How does a nanobody grip a surface that is mostly aromatic and aliphatic? On this target, a polyketide cyclase/dehydrase/lipid transport protein, the site joins hydrophobic helical residues to nearby loops and strands. A binder must cover these side chains while satisfying any backbone groups it buries.

Target: MTEQDFALRYDRWFLPFSVPLGLGPRRARIRLAAGALEVRMGWAFRARIPLDAIRTAAPAPGRVTGWGVHGFAGDWLVNGSARGLVRLEVDPAASARMMGIPVPLRRLRLSVTDPAAFVAAVRSVA

Starting nanobody: QVQLQESGGGLVQPGGSLRLSCAASGLTSSIYAMSWYRQAPGKERELVATTFSIGGSTQYADSVKGRFTISRDNAKNTVSLQMNSLKPEDTAVYYCNLMILRGAWLEPYWGQGTQVTVSS

All structures and binding changes here come from computer prediction, not from experiment. Numbering is sequential along each chain, with no antibody scheme. Residues are the binder's unless marked as the target's, and the parent is the best design so far.

## Step 1

What does Y32S/T50V/P108Y do to the starting design?

Result: It scores far below the parent, with no reliable binding mode. In the parent, Y32 hydrogen-bonds to the backbone of target F17 and covers target F17 and L21. T50 also meets target F17, and P108 rests against target W13 and W67. Losing the Y32 ring or crowding position 108 could each be responsible.

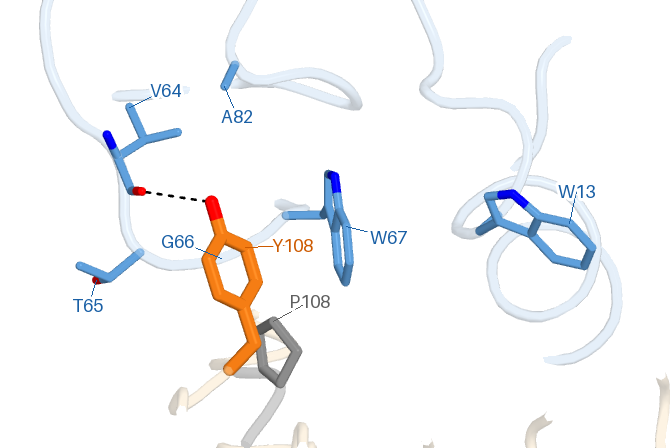
P108Y near target W13 and W67, with the old side chain gray, the new one orange and target residues blue. Only one of the repeated predictions is pictured each time, with dashes for its possible hydrogen bonds; the discussion ignores those that don't recur across predictions.

## Step 2

How does L101V/L106Y/P108A fare?

Result: It is predicted to be strongly deleterious, and its placement is uncertain. Both CDR3 leucines normally contact target L21, while L106 also reaches target F14 and forms a backbone hydrogen bond with target W67. The variant shrinks two nonpolar groups and may bury an unpaired hydroxyl.

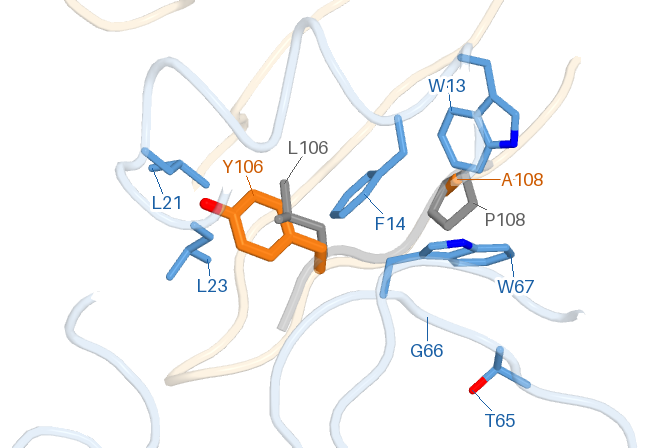
L106Y/P108A laid onto the parent's pose, near target W13, F14, L21 and W67.

## Step 3

What follows from G103R/A104G/E107Y?

Result: The score falls far below the parent's, and no dependable complex emerges. A104 had leaned on target W43 and paired its backbone with target V69, whereas G103 and E107 only grazed the target. These contacts do not single out a cause.

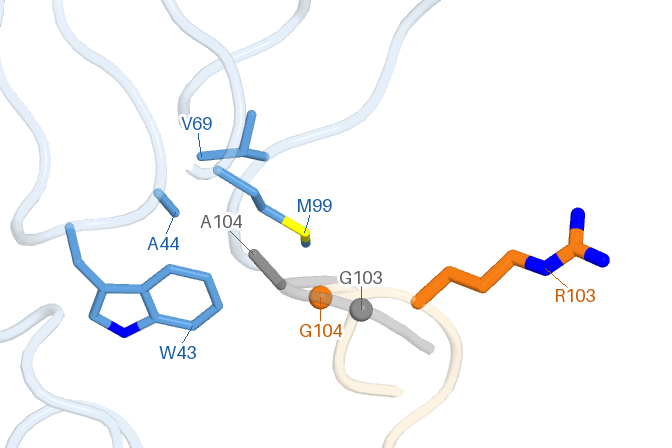
A104G and G103R beside target W43, V69 and M99.

## Step 4

What is the effect of the polar substitutions T50N/M99E/L101S?

Result: They are predicted to be deleterious. N50 only brushes target F17, and S101 loses target L21. E99 still lies against target W13 and F17, where a carboxylate probably pays a desolvation cost. New contacts, from Y37 to target W13 and L106 to target F17, apparently do not compensate.

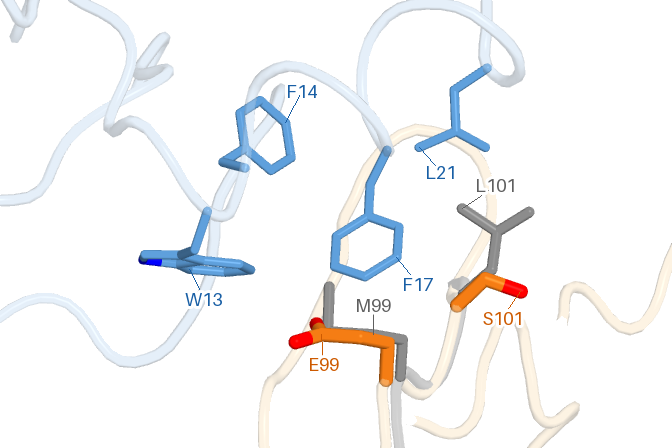
M99E and L101S with target W13, F17 and L21.

## Step 5

Where does Y32V/M99W/A104L land?

Result: Far below the parent, without a trustworthy pose. Valine cannot reproduce the hydrogen bond from the Y32 hydroxyl. Tryptophan adds bulk where M99 met target W13 and F17, as does leucine where A104 met target W43.

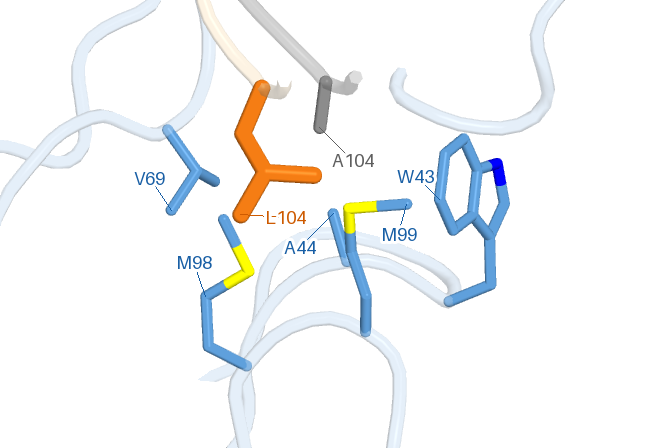
A104L laid onto the parent's pose, near target W43, V69 and M98.

## Step 6

How does M99P/G103R/A104G compare with the parent?

Result: It scores far lower. P99 keeps target F17 but loses target W13, R103 makes only glancing contacts, and G104 retains the backbone bond to target V69 while leaving target W43. W105 loses target W67 and L77, suggesting that proline or the other changes distort CDR3. Gains elsewhere, including a salt bridge from E44 to target R12, are not enough.

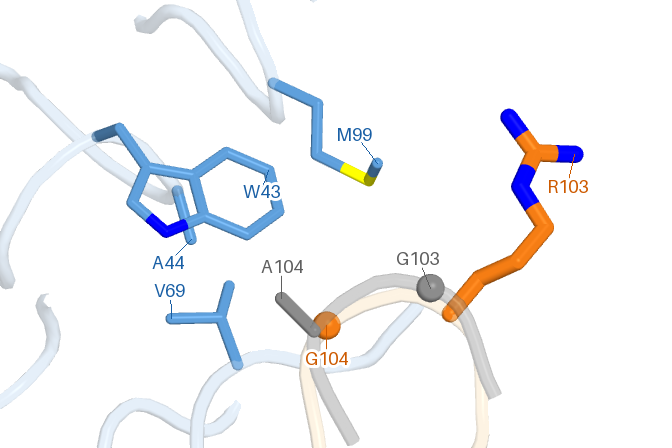
A104G and G103R near target W43, V69 and M99.

## Step 7

What happens with Y32V/A104L alone?

Result: The pair is predicted to be strongly deleterious, again with no credible pose. The failure in step 5 therefore does not require M99W. Either losing the Y32 contacts with target F17 and L21 or crowding target W43 could explain it.

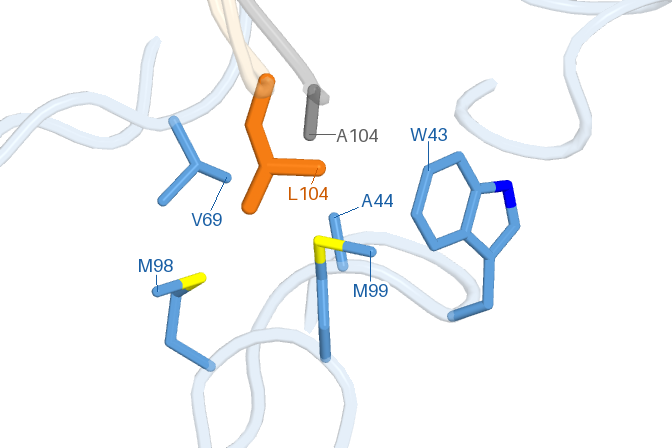
A104L beside target W43, V69 and M98.

## Step 8

What does G56D/A104G/L106A do?

Result: This variant scores far below the parent and cannot be placed reliably. G56 had no lasting contact to lose. Alanine at 106 is probably too short to reach target F14 and L21 as leucine did, though the mutations are not tested separately.

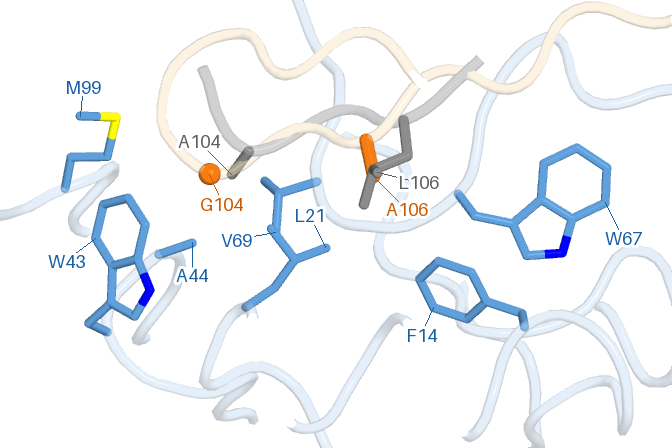
A104G and L106A with target F14, L21, W43 and W67.

## Step 9

How does S30N/E107S fare?

Result: It scores above the parent and replaces it. Position 30 stays clear of the target, and S107 skims target T65 and G66 just as E107 did. Removing a charge at the rim may help, but the contacts do not explain the gain.

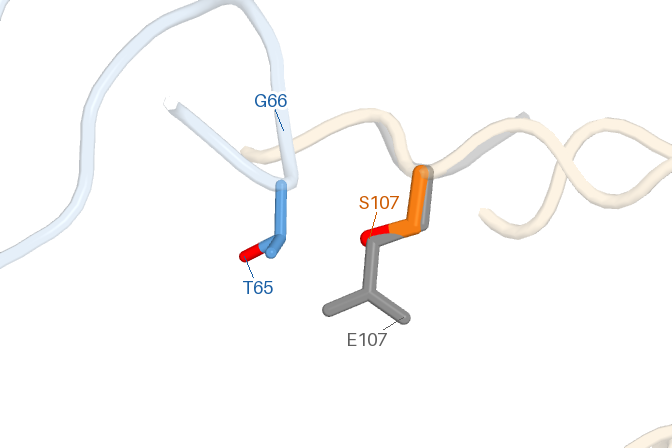
E107S next to target T65 and G66.

## Step 10

What is the effect of Y32V/M99F/W105Y?

Result: It is predicted to be strongly deleterious, leaving the binding mode unresolved. The parent's W105 spreads across target G66, W67, V69 and H70, and tyrosine offers a smaller ring for that surface. The variant also removes the Y32 ring and puts a stiffer side chain at 99, so the blame cannot be assigned.

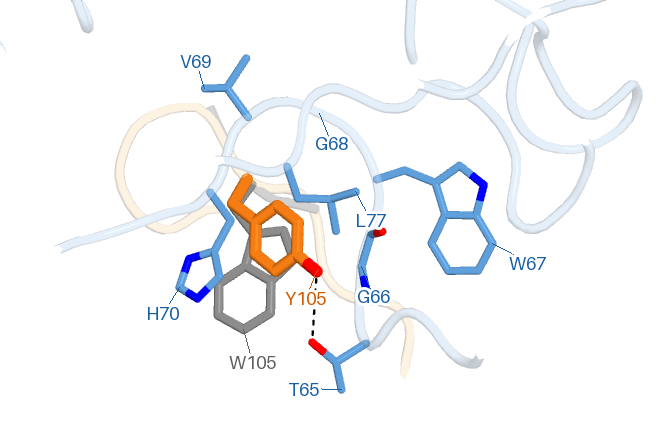
W105Y with target G66, W67, V69 and H70.

## Step 11

Where does Y32F/A33L/L106I land?

Result: Below the parent. F32 has no hydroxyl to bond with the backbone of target F17 and loses steady contact altogether, while L33 still meets that residue. I106 keeps target F14 and the backbone bond to target W67 but loses target L21. These losses seem to outweigh new framework contacts from Y37 and E44.

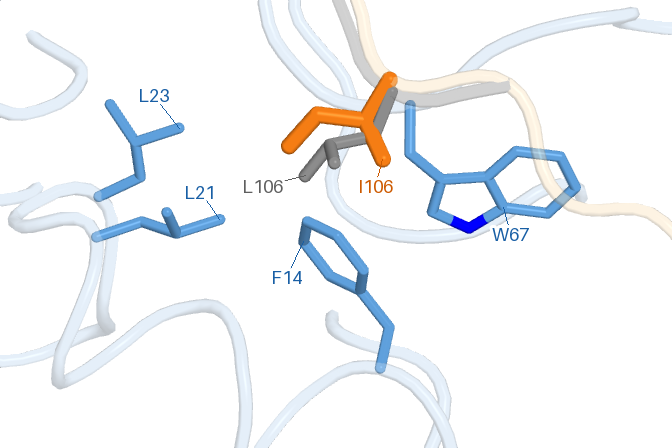
L106I among target F14, L21, L23 and W67.

## Step 12

What follows from F52D/G103N?

Result: The variant scores far below the parent, with no convincing pose. F52 was only in light contact with target P16 and F17, and G103 with target W43 and M99. Charge near that nonpolar helix or reduced loop flexibility might matter, but such faint contacts leave the cause open.

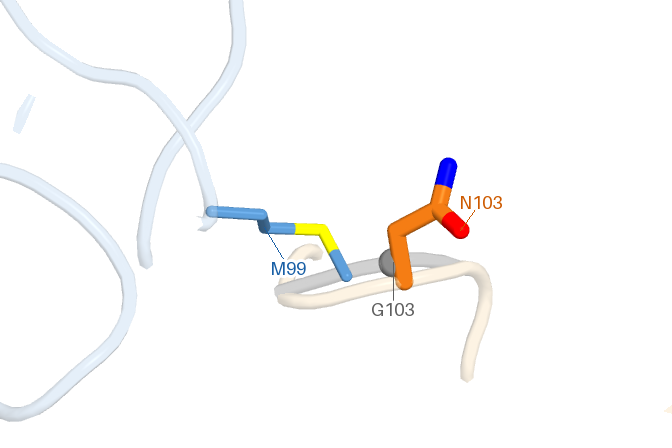
G103N near target M99.

## Step 13

How does S57T/I100L/L106F compare with the parent?

Result: It is predicted to be beneficial and becomes the new parent. Positions 57 and 100 remain off the target. F106 preserves the leucine's contacts and backbone bond, and adds side-chain contact with target F17, L23 and W67. Framework Y37 and W110 now meet target W13, although L101 loosens from target L21 and W105 from target W67. Fuller occupation of a hydrophobic pocket by F106 is the likeliest explanation, though it is not isolated.

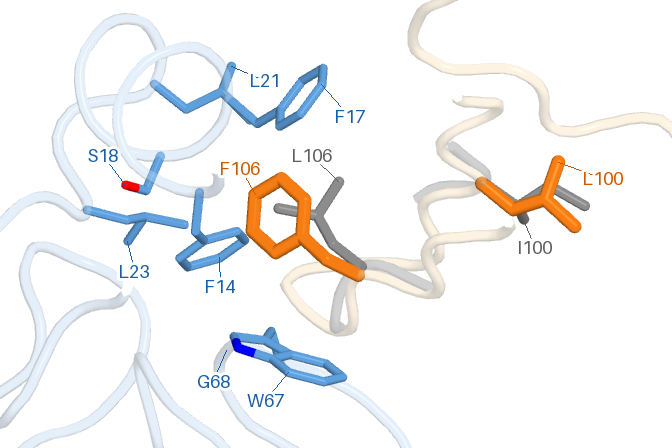
L106F and I100L with target F14, F17, L21, L23 and W67.

## Step 14

What does L101P/G103D/F106I do?

Result: It scores far below the parent and has no reliable placement. L101 and G103 made only slight contacts, but proline and aspartate could reshape their loop. Isoleucine also removes the ring that spanned target F14, F17, L21, L23 and W67.

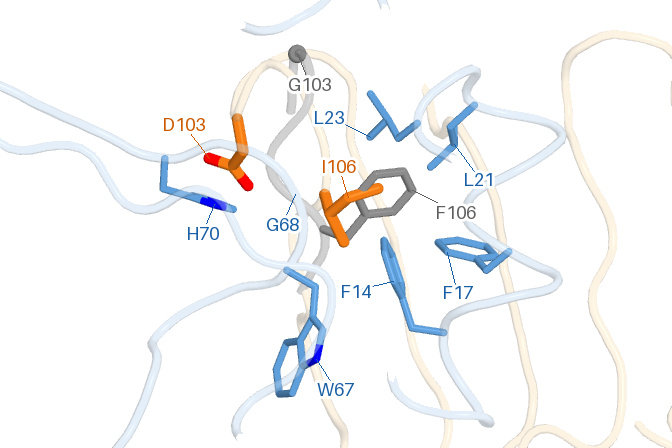
F106I and G103D near target F14, F17, L21 and W67.

## Step 15

What happens with F52I/G103R/F106I?

Result: The combination is predicted to be strongly deleterious. I52 gains target F17 and R103 gains target M99, but I106 holds only target F14 and L21, plus its backbone bond. Y37 loses target W13 and F17, including a hydrogen bond to the backbone of the former. An underfilled pocket at 106 plausibly contributes.

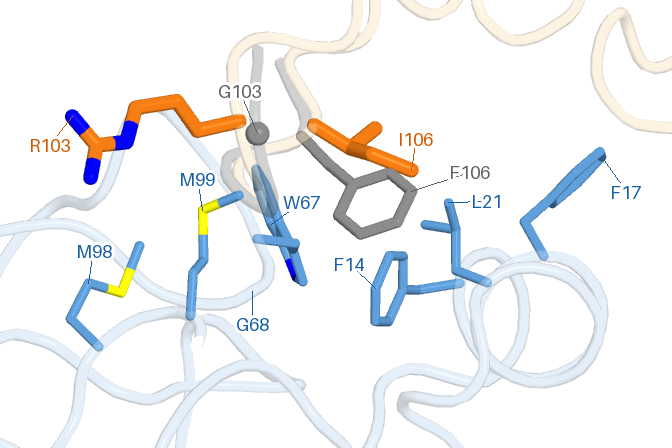
F106I and G103R with target F14, F17, L21, W67 and M99.

## Step 16

How does F52Y/L101F/A104G fare?

Result: It scores above the parent and is kept. Where F52 only grazed target P16, Y52 hydrogen-bonds to its backbone and rests against target P20. F101 extends a faint contact with target L21 across target L21, L23 and W43. G104 gives up target W43 but keeps its backbone bond to target V69. Glycine may make room for the new ring, which would explain why it is acceptable here despite appearing in earlier losing variants.

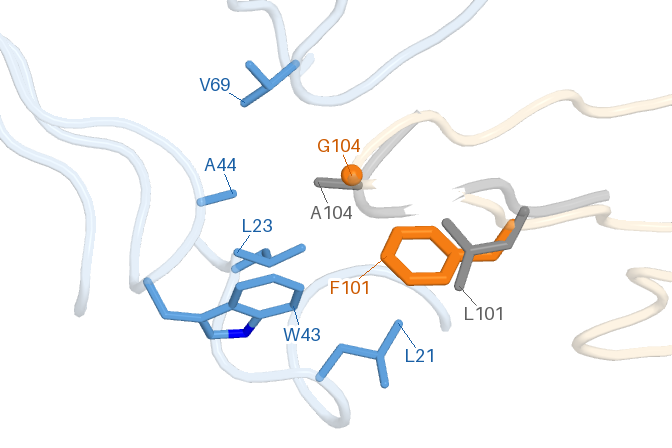
A104G and L101F with target L21, L23, W43 and V69.

## What the predictions favor

The best design carries the mutations from steps 9, 13 and 16. It scores far above the start and has a confidently predicted interface.

Final nanobody: QVQLQESGGGLVQPGGSLRLSCAASGLTSNIYAMSWYRQAPGKERELVATTYSIGGTTQYADSVKGRFTISRDNAKNTVSLQMNSLKPEDTAVYYCNLMLFRGGWFSPYWGQGTQVTVSS

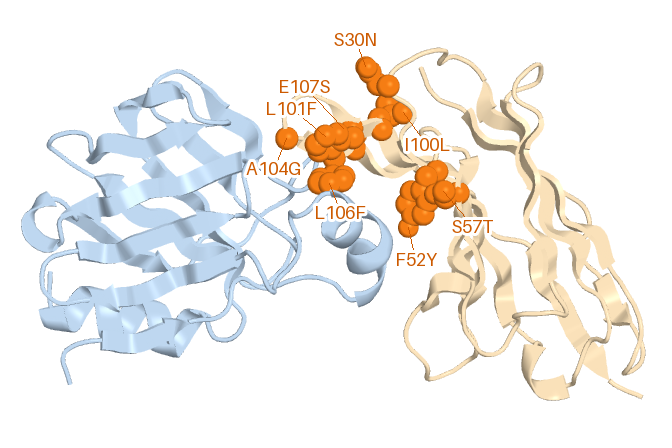
The whole final complex, with the target pale blue, the binder pale orange and side chains that differ from the start as orange spheres.

The predictions favor aromatic coverage anchored by hydrogen bonds to the target's backbone. In CDR3, phenylalanine at 106 fills the pocket around target F14, F17 and L21, and phenylalanine at 101 reaches target L23 and W43. W105 lies across target V69, H70 and L77. A small residue suits 104, whose backbone pairs with target V69 as that of 106 does with target W67.

Along the helical face, tyrosines at 32, 37 and 52 supply both rings and hydrogen bonds, to target F17, W13 and P16 respectively. Nonpolar A33, M99 and P108, with framework W110, complete the cover over target F17 and W13.

The changes to avoid are replacing Y32, shrinking or beta-branching 106, putting polar residues or proline at 99 or 101, and giving 103 a side chain. Each appears only in lower-scoring variants, but always alongside other mutations, so these cautions remain inferences.